An exposed leucine, surrounded by charged neighbours, sits on a helix at the binding site of the target, an EAL domain-containing protein from Alphaproteobacteria. The binder is a 68-residue miniprotein that lays two helices across this surface. All structures and outcomes here are computed rather than measured, with a model's score of the interface standing in for binding.

Target sequence: MTACESCRDGTAFDLPFSMAFQPIVDVRTSAVFGYEALVRGTDGAGAATVMAGINTQNRYAFDQNCRVKAIELAASLLPEASTAKLSINFMPNAVYEPRACIRLTLKTAERVGFPLNRILFEFTENERIDTDHLLNILKTYRSIGFKTAIDDFGAGHAGLTLLAKFQPDIVKLDMELVRGIDQDRAKRIVLRHTLAMLTEFGILPLCEGVETKEELDVLKDMGVPYIQGYLLARPAFERFDQPDLALLS

Starting binder: MSKNGVTKLPDPERPGKYTVEFTGVEDEEDLEFLKLLKKIFKEKQGEPEPMTEEEIEELVEFMMLVAA

Backbone model:
């Protein structure tokens, strides 16, 4: 079965899984910006256990069913008044036919009434991905009303060339840049200039992996608007927990 | 003539907005999906922050690819 045919006919996927959700906070408003959906086994197994069952034969179906599960859970569990974004990781290598591969996602969002502009798709650029293919996916997603984020920016292959070709709504700064930033002048220099560049593009930075108050305070002082990390909240299985917003004061 | 199957038109009910019409789409699942995309297309143009010209062209082009 071709990837195009799978997209049109739906894709059965038998490996059991669900989602945990981790808050992303808006530092400027001291409120939840959104939640990142992170795969989990239904028996409590972590992401690594679930991912061990994913291969080239089932990764397309897995990717599609992750989107469906995240959207269904968000629509069911978030309060109706919530404006929180839902961030979903997607596997660009699993999406070879972008023209048809969002059918299940769009049908799900329509069925449950989840606004498309509250869905944020995250991806990591790697050497195995055709850049033109990736750009086609991203442009299509934007035209439909999805938001987009580049993940792991500043690590490995996620680089300036892609950013020049496509400006996502959000750039997620890798935890390696953030870790220990309170004690690392070089990281503060890199972050300061990265923030300036993103501001000029109109792109919103998000710093992930924040684990200490000292890291948080530096990021606040530098004007980082979005933050995620264990300091504020851990991922919660099938729950949209409130983060520790008192720490932002 | 009908290789695209999708025609972008001025929306007669909303000045400055667009609609689309489908022709020659024989696959019922494709047509149903195109109707969903048309609904999305109309709704986005009515939002307070409307579609850019680039976004309009990209979504119309996407519908053309689905219809082909």
């Amino acid at each position: 079965m071709t990837a195009c045919e799978s997209c049109r006919d739906g894709t059965a996927f038998d490996l059991p899984f669900s989602m945990a959700f981790q808050p992303i906070v808006d530092v400027r408003t001291s409120a939840v910006f959104g939640y990142e959906a992170l795969v989990r086994g239904t028996d409590g197994a972590g992401a690594a256990t679930v991912m061990a069952g994913i291969n080239t034969q089932n990764r397309y179906a897995f990717d599609q069913n992750c989107r469906v599960k995240a959207i269904e859970l968000a629509a069911s569990l978030l309060p109706e008044a919530s404006t929180a974004k839902l961030s979903i990781n997607f596997m660009p290598n699993a999406v070879y036919e972008p023209r048809a591969c969002i059918r299940l996602t769009l049908k799900t969002a329509e069925r449950v009434g989840f606004p498309l502009n509250r869905i944020l798709f995250e991806f990591t650029e790697n050497e195995r991905i055709d850049t033109d293919h990736l750009l086609n996916i991203l442009k299509t997603y934007r035209s439909i009303g999805f938001k987009t984020a580049i993940d792991d920016f500043g690590a490995g292959h996620a680089g300036l060339t892609l950013l020049a070709k496509f400006q996502p709504d959000i750039v997620k700064l890798d935890m390696e840049l953030v870790r220990g930033i309170d004690q690392d002048r070089a990281k503060r220099i890199v972050l300061r200039h990265t923030l300036a560049m993103l501001t000029e593009f109109g792109i919103l930075p998000l710093c992930e992996g924040v684990e200490t108050k000292e890291e948080l305070d530096v990021l606040k002082d530098m004007g980082v608007p979005y933050i995620q990390g264990y300091l504020l909240a851990r991922p919660a299985f099938e729950r949209f927990d409130q983060p520790d917003l008192a720490l932002l004061s | 003539m009908s290789k695209n199957g999708v025609t972008k038109l001025p929306d007669p009910e909303r000045p400055g907005k667009y609609t689309v019409e489908f022709t020659g789409v024989e696959d019922e699942e494709d047509l149903e999906f195109l109707k969903l995309l048309k609904k999305i297309f109309k709704e986005k143009q009515g939002e307070p922050e409307p579609m850019t010209e680039e976004e309009i062209e990209e979504l119309v082009e996407f519908m053309m690819l689905v219809a082909a």

That leucine is target L106, and binder helix 1 meets it with F33, L36 and I40. On either side, binder D30 and K39 form salt bridges with target R103 and E110, respectively. On helix 2, binder F62 rests against target R99, I102, T140 and I144, and binder L65 touches R99. Each step mutates the incumbent, the best design so far.

## Step 1: L36F

L36F comes out far behind the starting design in the prediction. The leucine lies against target L106, K107 and E110, whereas phenylalanine loses K107, and contacts shift on helix 2 as well. A rigid ring probably fits this spot less well than a compact, branched side chain.

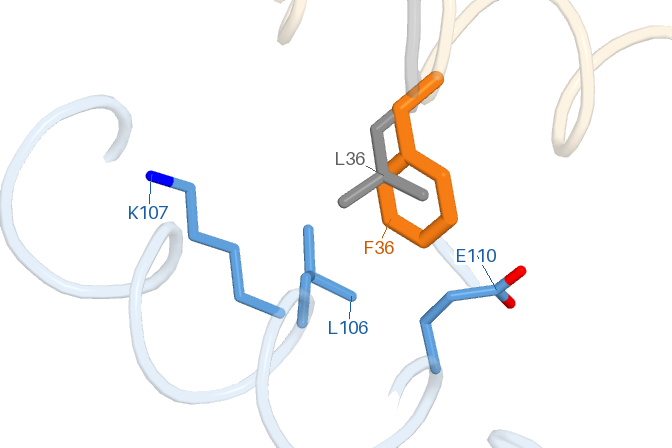
L36F beside target L106, K107 and E110, with the old side chain gray, the new one orange and target residues blue. Here and below, any dashes link polar atoms that lie close in one sampled model; the description keeps to bonds found in a majority of the models.

## Step 2: F33Y and L65F

F33Y with L65F outperforms the start in silico and becomes the incumbent. Binder Y33 keeps target R103, trades L106 for M1, and hydrogen-bonds to the R99 backbone. Binder F65 extends beyond target R99 to M1 and E97. Binder D30 and V66 also pick up M1, so both helices now engage the target's N-terminus. Either mutation, or both, could supply the gain.

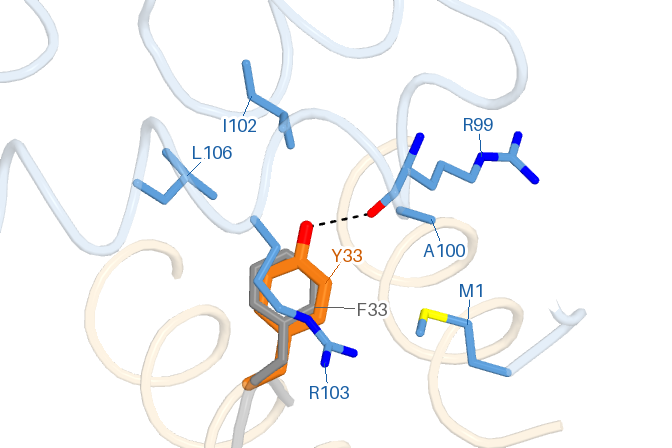
F33Y among target M1, R99, I102, R103 and L106.

## Step 3: F62E and V66I

The pair F62E and V66I is inferior to the incumbent by the score. Glutamate at 62 retains target R99 but gives up I102, T140 and I144, while position 66 loses its hold on target M1. Placing a charge on a largely nonpolar patch is a plausible cost, though this step cannot separate the mutations.

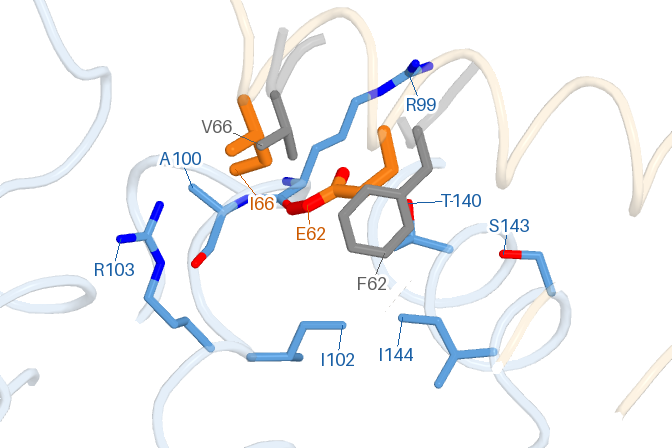
F62E and V66I with target R99, I102, R103, T140 and I144.

## Step 4: L37Y

L37Y underperforms by a wide margin in silico. The leucine only grazes target L106, yet with tyrosine the model cannot place the binder reliably. Direct contacts do not explain this; the larger ring may disturb the binder's own packing.

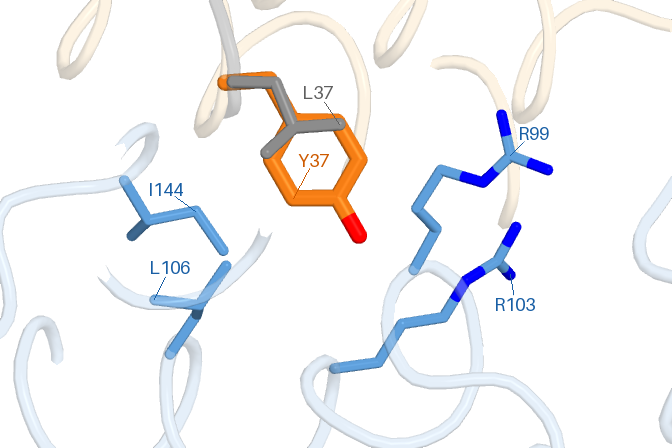
L37Y near target R99, R103, L106 and I144.

## Step 5: Y33E and F65Y

Together, Y33E and F65Y fall far behind in the prediction. Binder E33 forms a salt bridge with target R103 but loses M1 and the hydrogen bond to R99. Binder Y65 exchanges target M1 for A3 and A100, and binder L36 and I40 each lose some packing. The new charge pairing apparently cannot offset these losses, and the blame cannot be assigned to one mutation.

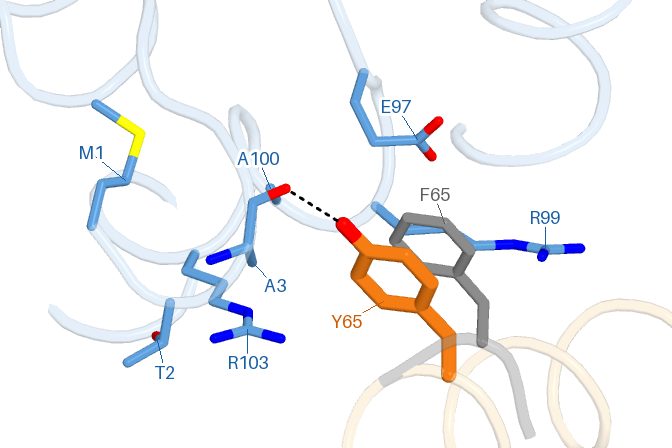
F65Y with target M1, A3, E97, R99 and A100.

## Step 6: A68S

A68S is about level with the incumbent by the score and is not kept. The binder's terminal alanine makes a backbone hydrogen bond with target M1, which serine only brushes. That bond seems to contribute little.

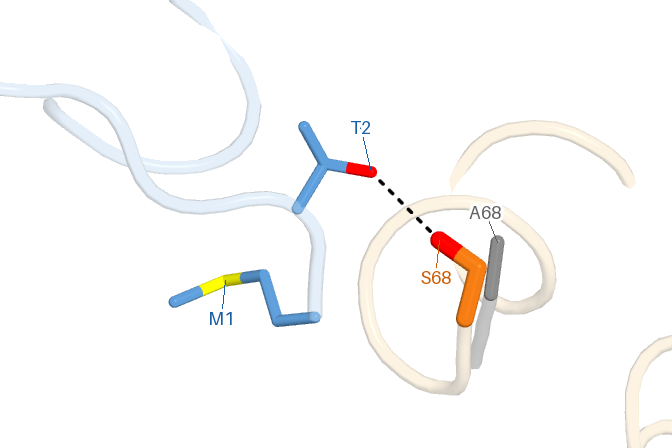
A68S next to target M1 and T2.

## Step 7: A68L

A68L also roughly ties in the prediction, and alanine stays. Leucine loses the same bond to target M1 and finds no lasting partner. With both a small polar and a larger nonpolar residue tolerated, the binder's tail appears peripheral.

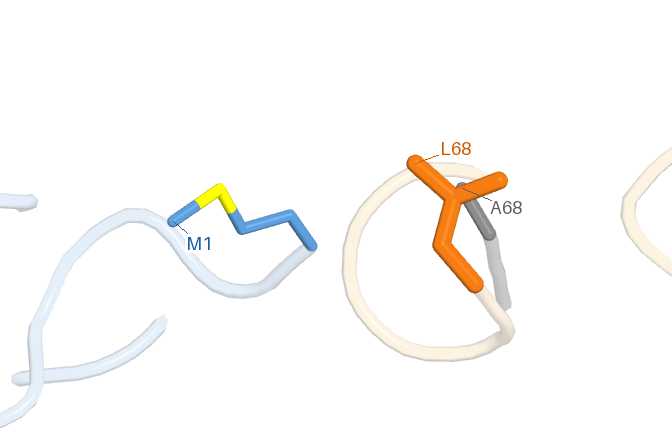
A68L and target M1.

## Step 8: E61Q and F65I

E61Q combined with F65I underperforms in silico. Binder position 61 has no persistent target contact in either form. At 65, isoleucine keeps target R99 but loses M1 and E97, and binder D30 and Y33 let go of M1 too. The missing ring is the likelier cause, although the charge change at 61 may also matter.

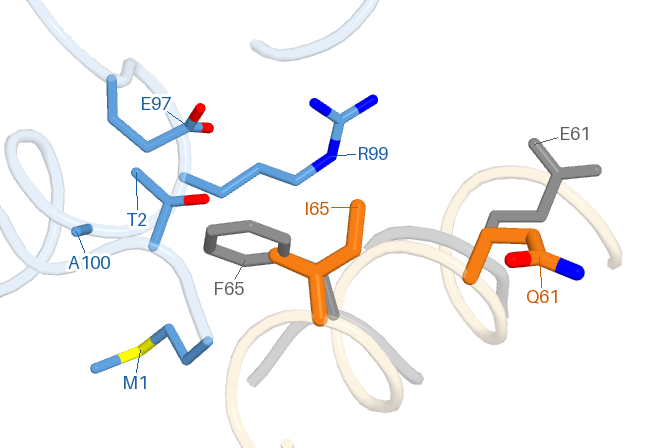
F65I and E61Q with target M1, T2, E97, R99 and A100.

## Step 9: D30I

By the score, D30I is inferior. The aspartate hydrogen-bonds to the backbone of target M1 and pairs with R103. Isoleucine can do neither and leans on target R8 instead. Binder Y33 and V66 also lose their packing against M1, suggesting that the aspartate helps hold the target's N-terminus in place.

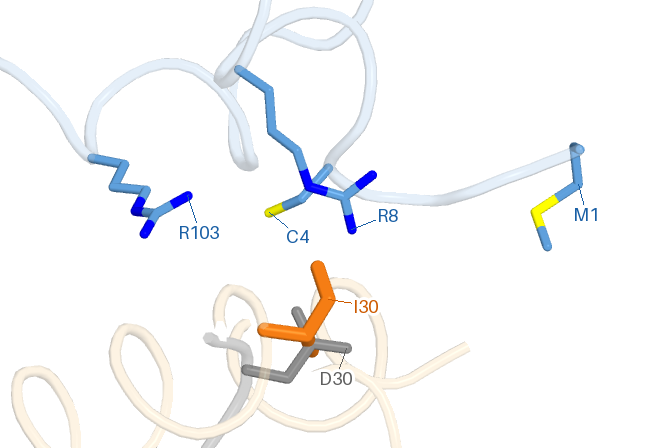
D30I among target M1, C4, R8 and R103.

## Step 10: I40M

I40M comes out behind in the prediction. In the incumbent, isoleucine spans target L106, L116 and I144, while methionine reaches only the leucines. Both side chains are nonpolar, so the difference probably lies in shape, with the branched one filling this patch better than the flexible one.

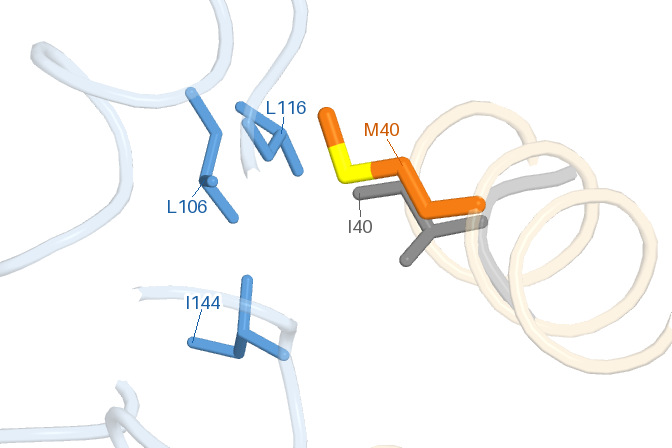
I40M against target L106, L116 and I144.

## Step 11: L36N

L36N is far inferior by the score. The leucine's fit against target L106, K107 and E110 gives way to a complex too uncertain to interpret. An amide is presumably a poor partner for L106 and the hydrocarbon stems of its charged neighbours. Taken with L36F, this suggests that both shape and nonpolar character matter here.

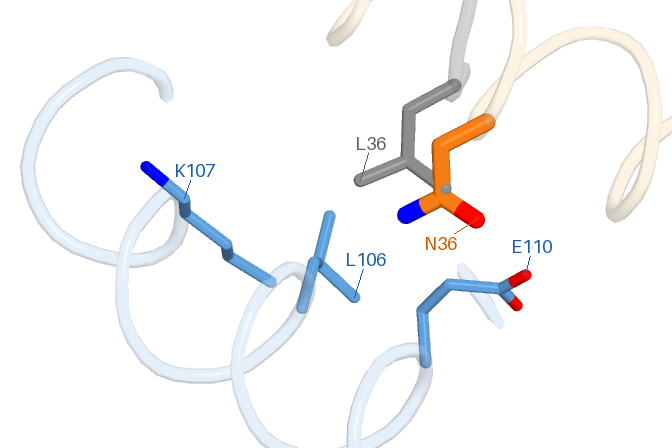
L36N beside target L106, K107 and E110.

## Step 12: E29W and K44S

E29W with K44S underperforms heavily in silico. In the incumbent, binder E29 hardly reaches target R103, while binder K44 lies along target S143, I144 and G145. The variant has no dependable binding geometry, so the cause could be the shortened side chain at 44, the bulk and lost charge at 29, or both.

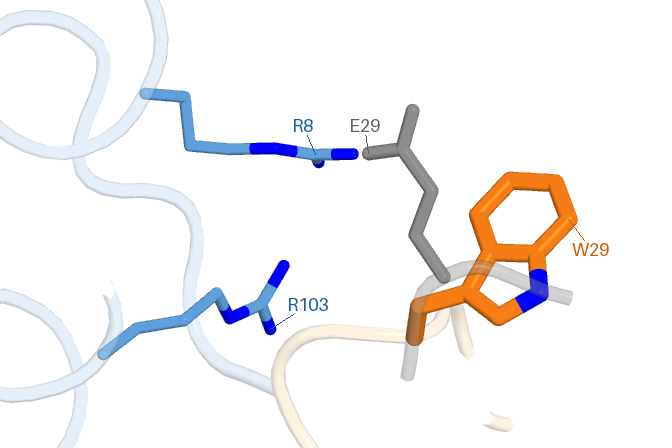
E29W, with the variant laid onto the incumbent's pose, near target R8 and R103.

## Step 13: V66I

On its own, V66I leaves the score essentially unchanged, and valine is retained. Position 66 gives up its packing and backbone bond with target M1 and touches R99 instead. Because this exchange is neutral, F62E probably accounts for the decline in step 3.

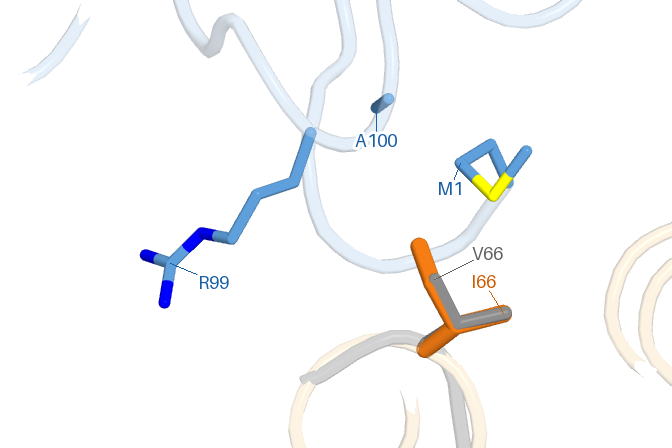
V66I with target M1, R99 and A100.

## Step 14: F65W

F65W comes out ahead in the prediction and is carried forward. Tryptophan keeps target M1, E97 and R99 and adds A3 and A100, although binder D30 loses its salt bridge with target R103. Tyrosine reaches the same alanines in step 5, but without M1 and alongside another mutation. The broader indole seems able to cover the whole patch at once.

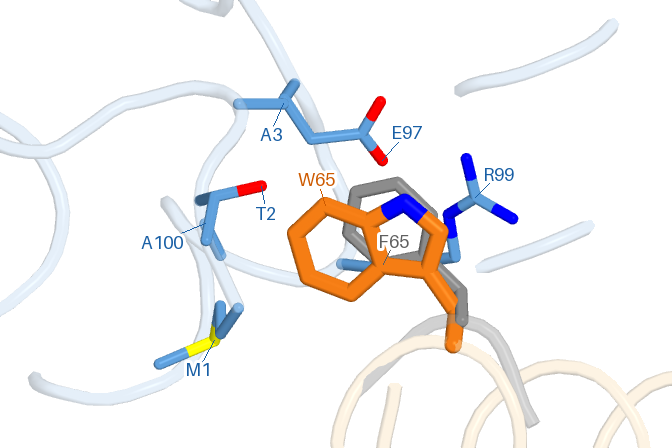
F65W among target M1, A3, E97, R99 and A100.

## Step 15: Y33F

Y33F is inferior by the score to the incumbent, which now carries W65. Without the hydroxyl, the ring loses its bond to the backbone of target R99 and moves from M1 back to L106. Binder W65 and A68 lose M1 as well. This isolates a benefit of tyrosine, whose hydrogen bond plausibly orients the ring toward the target's N-terminus.

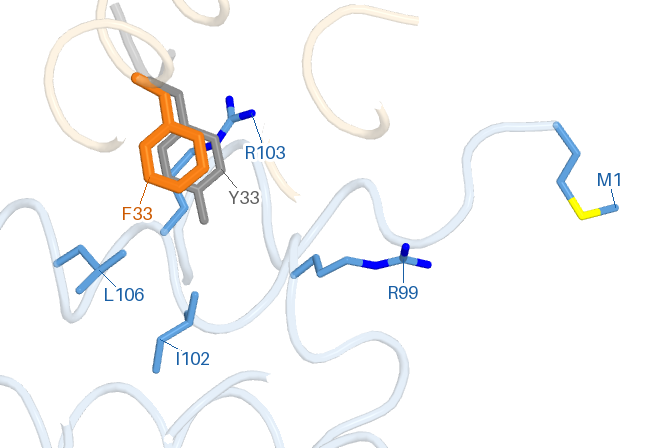
Y33F with target M1, R99, I102, R103 and L106.

## Step 16: M51T

M51T outperforms the incumbent in silico and is kept. This binder loop methionine only skims target S143, and threonine makes no stable contact. Elsewhere, binder E55 and E58 gain packing against S143, and binder D30 against target M1. The residue's own contacts do not explain the gain, which may reflect how the loop seats helix 2.

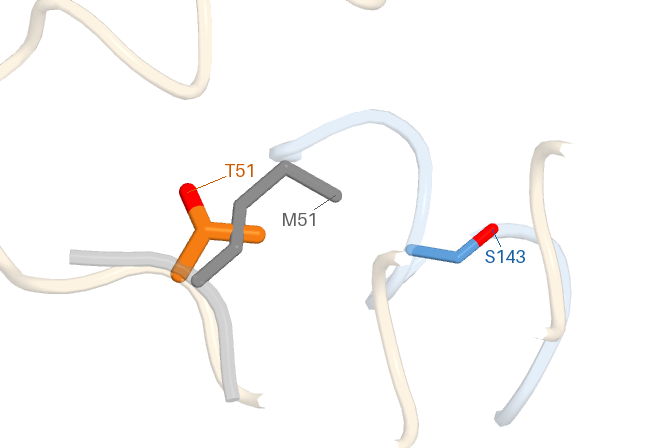
M51T near target S143.

## The resulting design

The best design of the series carries F33Y, M51T and L65W relative to the start. It is far superior by the score, and its interface is predicted with confidence.

Final binder: MSKNGVTKLPDPERPGKYTVEFTGVEDEEDLEYLKLLKKIFKEKQGEPEPTTEEEIEELVEFMMWVAA

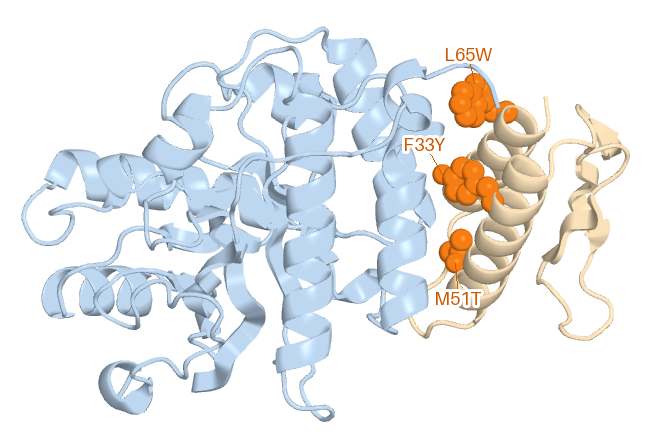
The whole final complex, with the target pale blue, the binder pale orange and side chains that differ from the start as orange spheres.

Against this target, the predictions favor branched nonpolar residues on binder helix 1: leucine at 36 and isoleucine at 40, over target L106 and L116, with leucine retained at 37. They also favor aromatics around target R99: tyrosine at 33 to bond with its backbone, tryptophan at 65 to reach from M1 to A100, and probably phenylalanine at 62 to cover I102 and I144. Aspartate at 30 provides a polar link to target M1, and threonine is preferred to methionine at 51.

The changes to avoid, by the same predictions, are a ring or an amide at 36, tyrosine at 37, methionine at 40, isoleucine at 30, loss of the hydroxyl at 33 and, most likely, loss of the ring at 62 or 65. Binder positions 66 and 68 tolerate the substitutions tried.